The target is a YwqK family antitoxin from a toxin-antitoxin system of a Flavobacteriales bacterium, possibly just one domain of the protein. The site is a stretch of beta strands and adjoining loops, mixing hydrophobic and charged side chains.

Target sequence: MKVIILSIALFTAVSLSAQDATGTKYNADGSVHSTCVIEGDHVWVTEYYSDGSVKEKGSYYRTLPDGPWERYDASGDLVVRGYFRQGRRDGRWQFFKTTDGGQMELYYETGVMVSGERYNAGGEVVEKR

Starting nanobody (VHH): QVQLQESGGGLVQAGGSLRLSCAASGYTSSIKFMGWYRQAPGKEREFVAAIVFAGITNYADSVKGRFTISRDNAKNTVYLQMNSLKPEDTAVYYCAAFTGGLGYTTYWGQGTQVTVSS

Numbering runs sequentially along each chain, not by an antibody scheme. All structures and binding outcomes here are computed, and none comes from an assay. Every mutation is in the nanobody, and each mutant is compared with the baseline, the best design up to that point.

## Mutant 1: L102F

L102F in CDR3 is predicted to leave binding about the same. Leu102 sits in a largely hydrophobic patch formed by target Trp69, Arg71, Val80, Phe84 and Trp93, with a backbone hydrogen bond to Glu56. Phenylalanine keeps most of these neighbors and reaches Glu70, but loses Phe84 and the bond, apparently an even trade. Leucine stays.

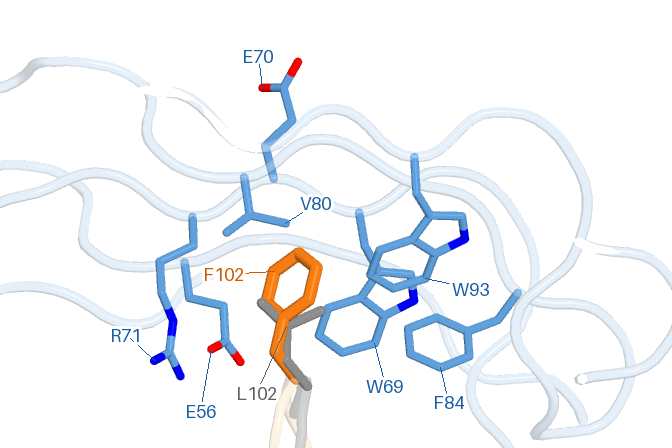
L102F beside target Trp69, Val80 and Trp93, with the old side chain gray, the new one orange and target residues blue. The close-ups each come from a single predicted structure, whose polar contacts are dashed; the discussion ignores those that don't recur across predictions.

## Mutant 2: F53S and I56Q

This CDR2 pair is predicted to diminish binding sharply. Phe53 lies across target Lys25, Ser34, Thr35, Cys36 and Val45, while Ile56 covers Ala21, Thr22 and Ile38. The mutant cannot be placed reliably. Losing hydrophobic surface is a likely cause, though the two effects cannot be separated.

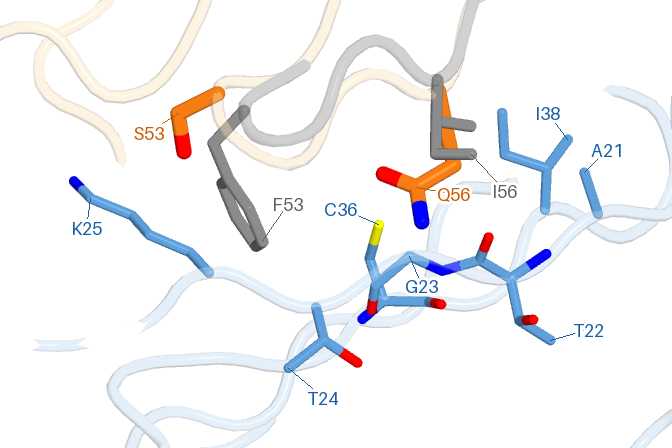
F53S and I56Q overlaid on the earlier pose, near target Lys25, Cys36 and Ile38.

## Mutant 3: Y59N

Y59N in CDR2 is computed to be neutral. Tyr59 only grazes target Asp41, and asparagine has no consistent partner, so the position seems peripheral. The baseline is unchanged.

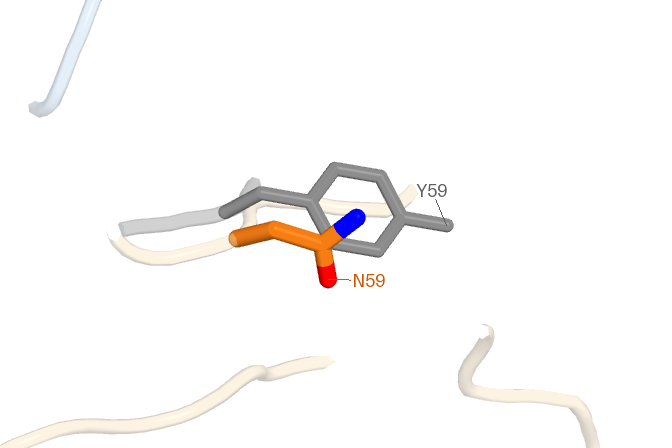
Y59N, with no target residue close enough to draw.

## Mutant 4: Y104V

The Y104V mutant is predicted to bind more weakly. In CDR3, Tyr104 rests against target Tyr60, Thr63, Leu64 and Pro65 and hydrogen-bonds to the Thr63 backbone. Valine reaches only Pro65 and Phe84, and the backbone bond from nanobody Gly101 moves from target Tyr60 to Glu56. The branched side chain may unsettle the loop.

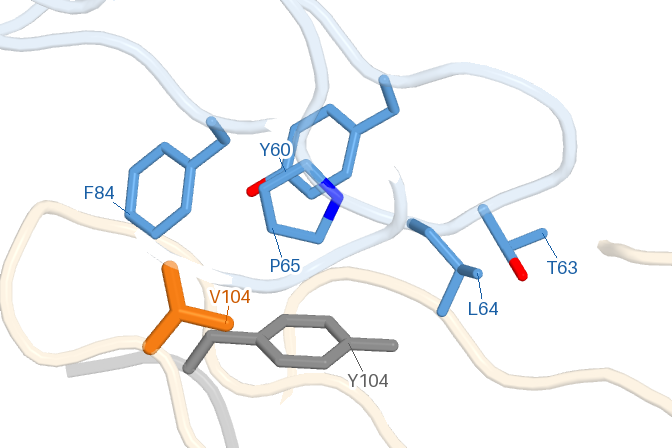
Y104V among target Tyr60, Thr63, Pro65 and Phe84.

## Mutant 5: A50P and A54L

Together, these CDR2 mutations are computed to be unfavorable. Ala50 brushes target Thr63 and Ala54 sits against Gly23, but the mutant's pose is uncertain. Proline could distort the backbone, or leucine could crowd a close approach.

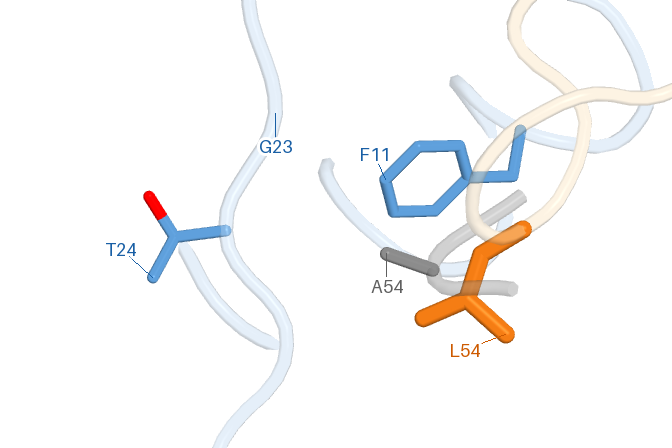
A54L near target Phe11, Gly23 and Thr24.

## Mutant 6: F33M and F98Y

This combination is predicted to diminish binding. Phe33 in CDR1 nestles among target Val43, Tyr60 and Thr63, and Phe98 in CDR3 also meets Thr63. With no trustworthy pose, it is unclear whether the lost ring or the added hydroxyl matters more.

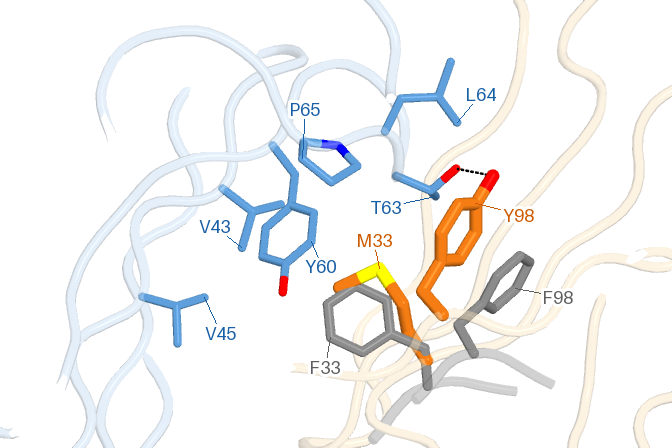
F33M and F98Y around target Val43, Tyr60 and Thr63.

## Mutant 7: Y104Q

Y104Q is predicted to boost binding and becomes the baseline. Glutamine gives up the tyrosine's hydrogen bond and only skims target Tyr60, Thr63 and Pro65, while nanobody Lys32 gains contact with target Val45. The contacts do not really explain the gain. Given the valine result, simply shrinking the side chain is not enough.

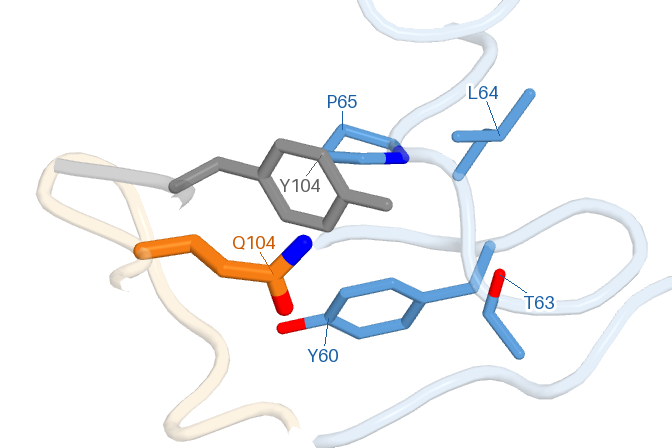
Y104Q beside target Tyr60, Thr63, Leu64 and Pro65.

## Mutant 8: F33I and V52T

This mutant is predicted to bind much more weakly. Ile33 still meets target Tyr60 and Thr63, and Thr52 in CDR2 keeps valine's contact with Val43. However, the backbone hydrogen bonds of nanobody Ile31, Gly101 and Leu102 to the target disappear, suggesting that CDR1 and CDR3 seat less well.

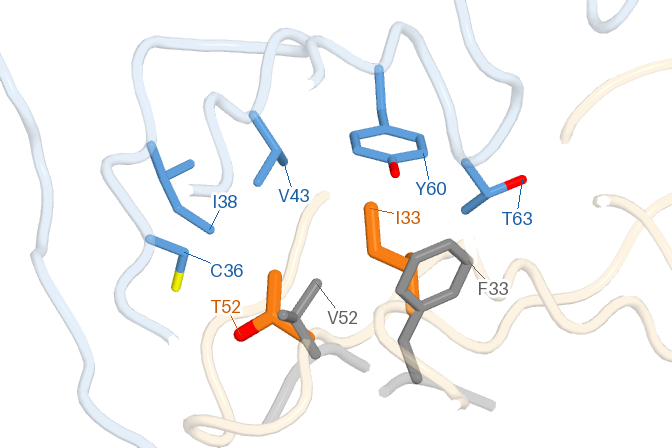
F33I and V52T near target Val43, Tyr60 and Thr63.

## Mutant 9: F33L and L102H

The pair is computed to be strongly unfavorable. Leu33 retains target Tyr60 and Thr63, but the pose shifts, and His102 leaves the patch around target Trp69 for Arg89 and Phe95. A polar ring may suit that patch poorly, although F33L could also contribute.

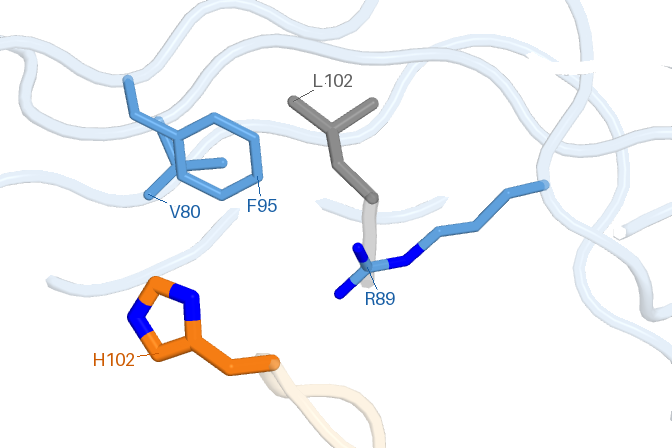
L102H with the old binder overlaid on the new pose, near target Val80, Arg89 and Phe95.

## Mutant 10: I31V and A54R

Weaker binding is predicted for I31V with A54R. In CDR1, Ile31 has a backbone hydrogen bond to target Lys25 that Val31 lacks, and nanobody Ser29 loses its bond there too. Arg54 gives up alanine's contact with target Gly23 and finds no steady replacement. This edge of the interface seems to loosen.

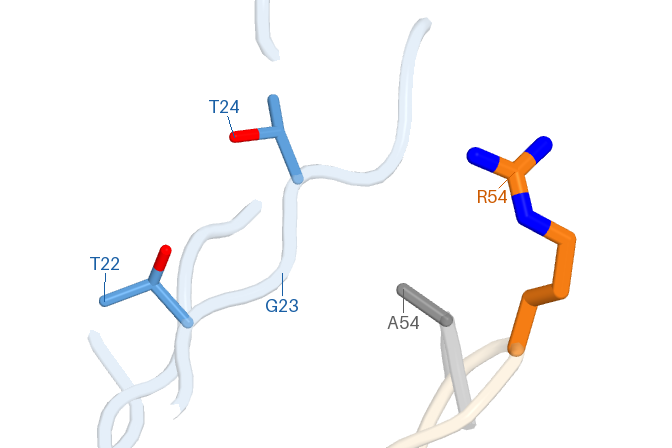
A54R near target Thr22, Gly23 and Thr24.

## Mutant 11: V52T and N58L

This CDR2 mutant is predicted to bind more tightly, and both mutations carry forward. Asn58 hardly reaches target Asp41 and Val43, whereas leucine settles against Val43 and Arg62. Thr52 leaves Val43 and lightly meets Cys36 and Ile38. Leucine's added hydrophobic contact plausibly outweighs lost CDR1 bonds to target Lys25, but neither mutation is tested alone.

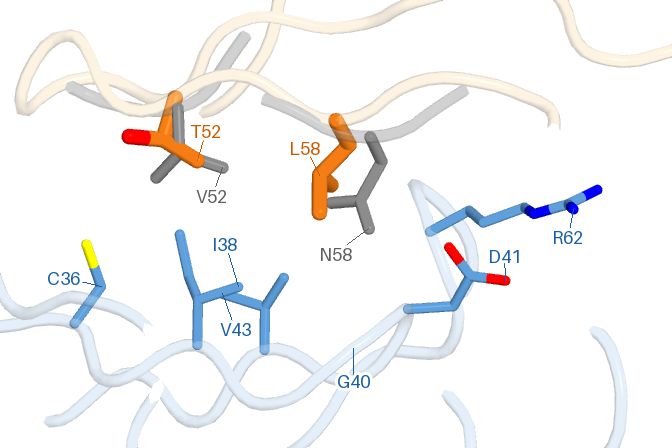
N58L and V52T near target Ile38, Val43 and Arg62.

## Mutant 12: K32R and G103D

These mutations are computed to be favorable and join the baseline. Lys32 in CDR1 forms a salt bridge with target Glu47. Arginine keeps it, bridges to Glu56 too and hydrogen-bonds to Tyr60, as its broad guanidinium group allows. In CDR3, Gly103 has no regular partner, while aspartate lies just within reach of target Arg71 and Arg89. Both changes complement local charge, so the credit cannot be divided.

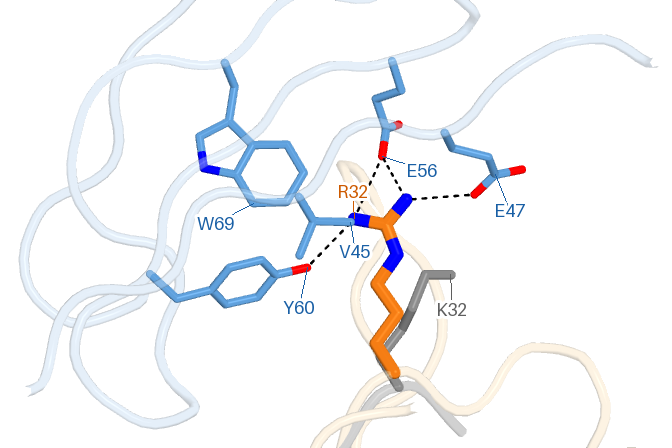
K32R facing target Glu47, Glu56 and Tyr60.

## Mutant 13: L102I and Q104Y

Predicted binding is essentially unchanged with this pair. Ile102 occupies leucine's patch but loses the backbone bond to target Glu56. Where Gln104 meets target Pro65, tyrosine adds Leu64 and a bond to the Thr63 backbone. The effects may cancel or both be small, and the baseline stays.

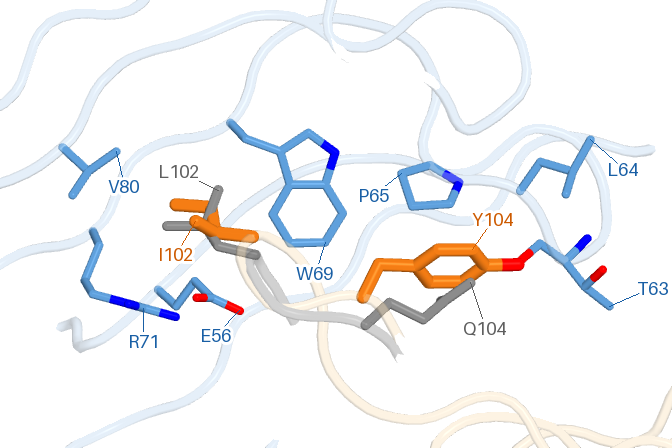
L102I and Q104Y near target Thr63, Pro65, Trp69 and Val80.

## Mutant 14: G101L

G101L in CDR3 is predicted to diminish binding greatly. Gly101 makes only glancing contact with target Glu56, Tyr60 and Trp69. Leucine pushes into the hydrophobic patch, and neighboring Leu102 loses target Trp69 and its bond to Glu56. Nanobody Leu58 also leaves target Arg62. The new side chain apparently competes for a spot already filled.

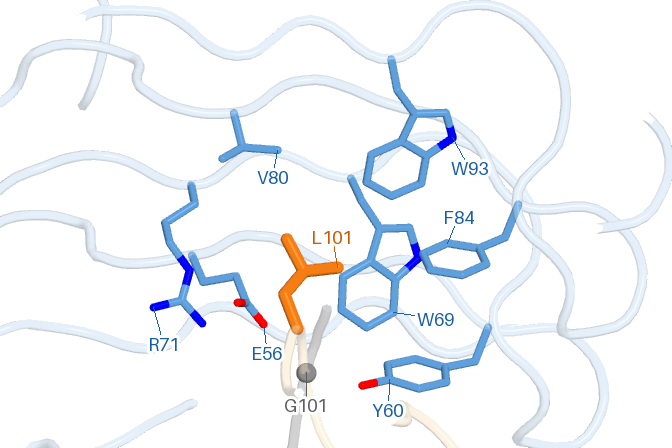
G101L against target Trp69, Val80, Phe84 and Trp93.

## Mutant 15: F33Y and D103E

Much weaker binding is predicted here. Tyr33 keeps target Tyr60 but loses phenylalanine's contacts with Val43 and Thr63. Glu103 reaches farther than aspartate and forms a salt bridge with target Arg71, but also approaches the like-charged Glu56. Poorer ring fit, repulsion or both could be responsible.

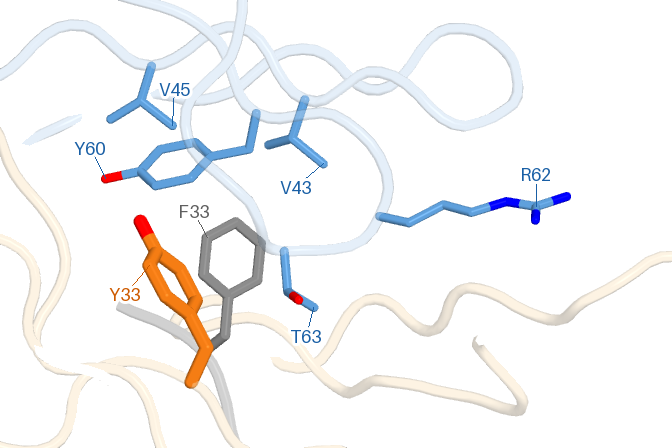
F33Y near target Val43, Tyr60 and Thr63.

## Mutant 16: F53W

F53W is computed to be unfavorable. Tryptophan keeps most of phenylalanine's neighbors and adds a hydrogen bond to target Ser34, but loses Thr35. The larger ring probably fits this strand surface less well, despite the new bond.

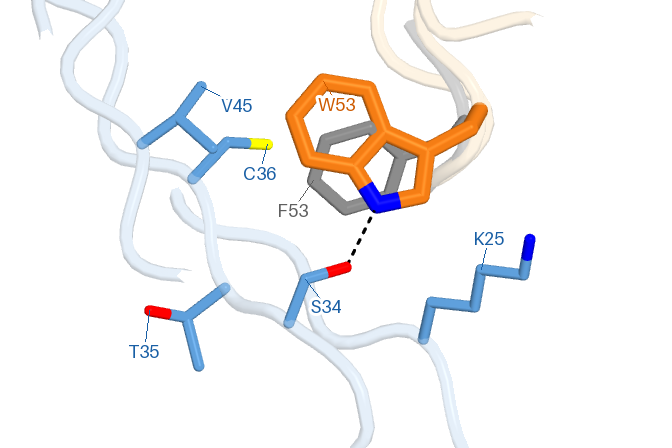
F53W over target Lys25, Ser34, Thr35, Cys36 and Val45.

## Mutant 17: A54I and Q104Y

This mutant is predicted to bind more weakly. Ile54 adds target Cys36 to alanine's Gly23 contact, and Tyr104 again bonds to the target's Thr63 backbone. Meanwhile, nanobody Phe53 loses target Thr35 and nanobody Ile56 loses target Thr22. Extra bulk may displace CDR2, though tyrosine could share the cost.

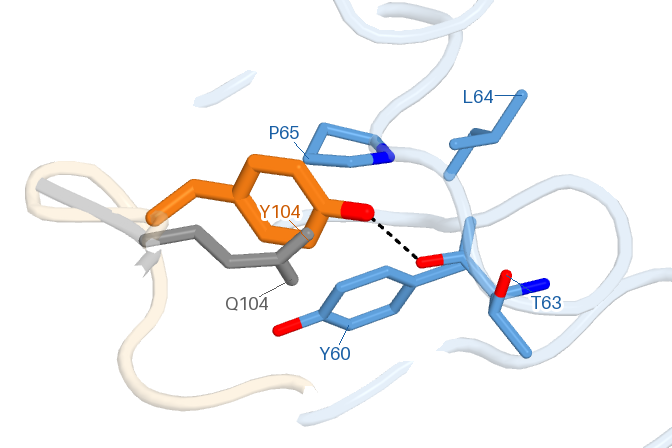
Q104Y beside target Tyr60, Thr63, Leu64 and Pro65.

## Mutant 18: F53W and D103R

The combination is predicted to diminish binding. Trp53 again gains a bond to target Ser34 and loses Thr35. Arg103 finds no stable partner where aspartate lay near target Arg71 and Arg89. Like charges may repel, but F53W is already unfavorable in the predictions on its own.

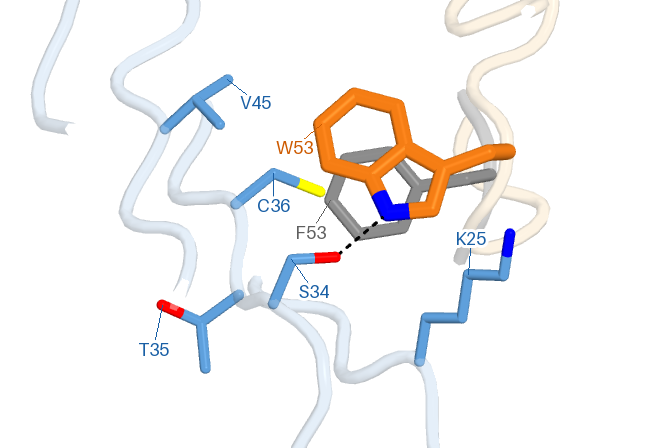
F53W against target Lys25, Ser34, Cys36 and Val45.

The best design overall is mutant 12, carrying K32R, V52T, N58L, G103D and Y104Q. It is predicted to bind far more tightly than the starting nanobody, with a confidently modelled interface.

Final sequence: QVQLQESGGGLVQAGGSLRLSCAASGYTSSIRFMGWYRQAPGKEREFVAAITFAGITLYADSVKGRFTISRDNAKNTVYLQMNSLKPEDTAVYYCAAFTGGLDQTTYWGQGTQVTVSS

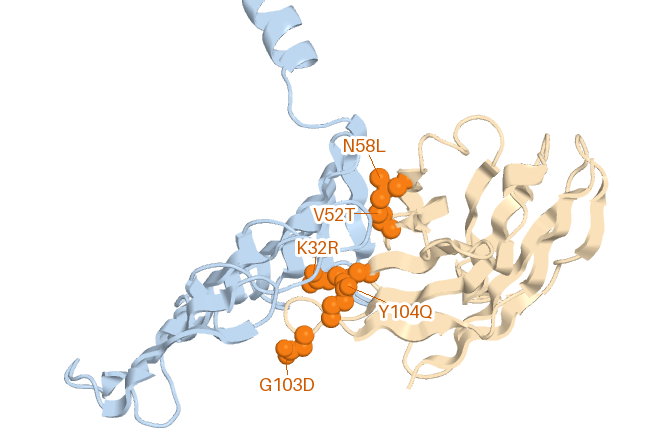
The final complex, with the target pale blue, the nanobody pale orange and side chains changed from the start as orange spheres.

The predictions favor a nanobody with well-fitted hydrophobic side chains: Phe53 across the strands around target Cys36, Ile56 by target Ile38, Phe33 among target Val43, Tyr60 and Thr63, and leucine or a similar residue at 102 by target Trp69 and Trp93. Nanobody Tyr37, Phe47, Leu58 and Phe98 hold the target's Arg62 and Thr63 loop. The preferred charges, seen only as a pair, are Arg32 facing target Glu47 and Glu56, and Asp103 near the target's arginines. Glutamine is favored at nanobody position 104.

The predictions argue against a bulky residue in place of nanobody Gly101, tryptophan at 53 and valine at 104. Replacing Phe33, enlarging Ala54 and putting histidine at 102 also look risky, although those changes appear only alongside others. On this target, an added contact often comes with the loss of existing ones, so the whole interface needs checking.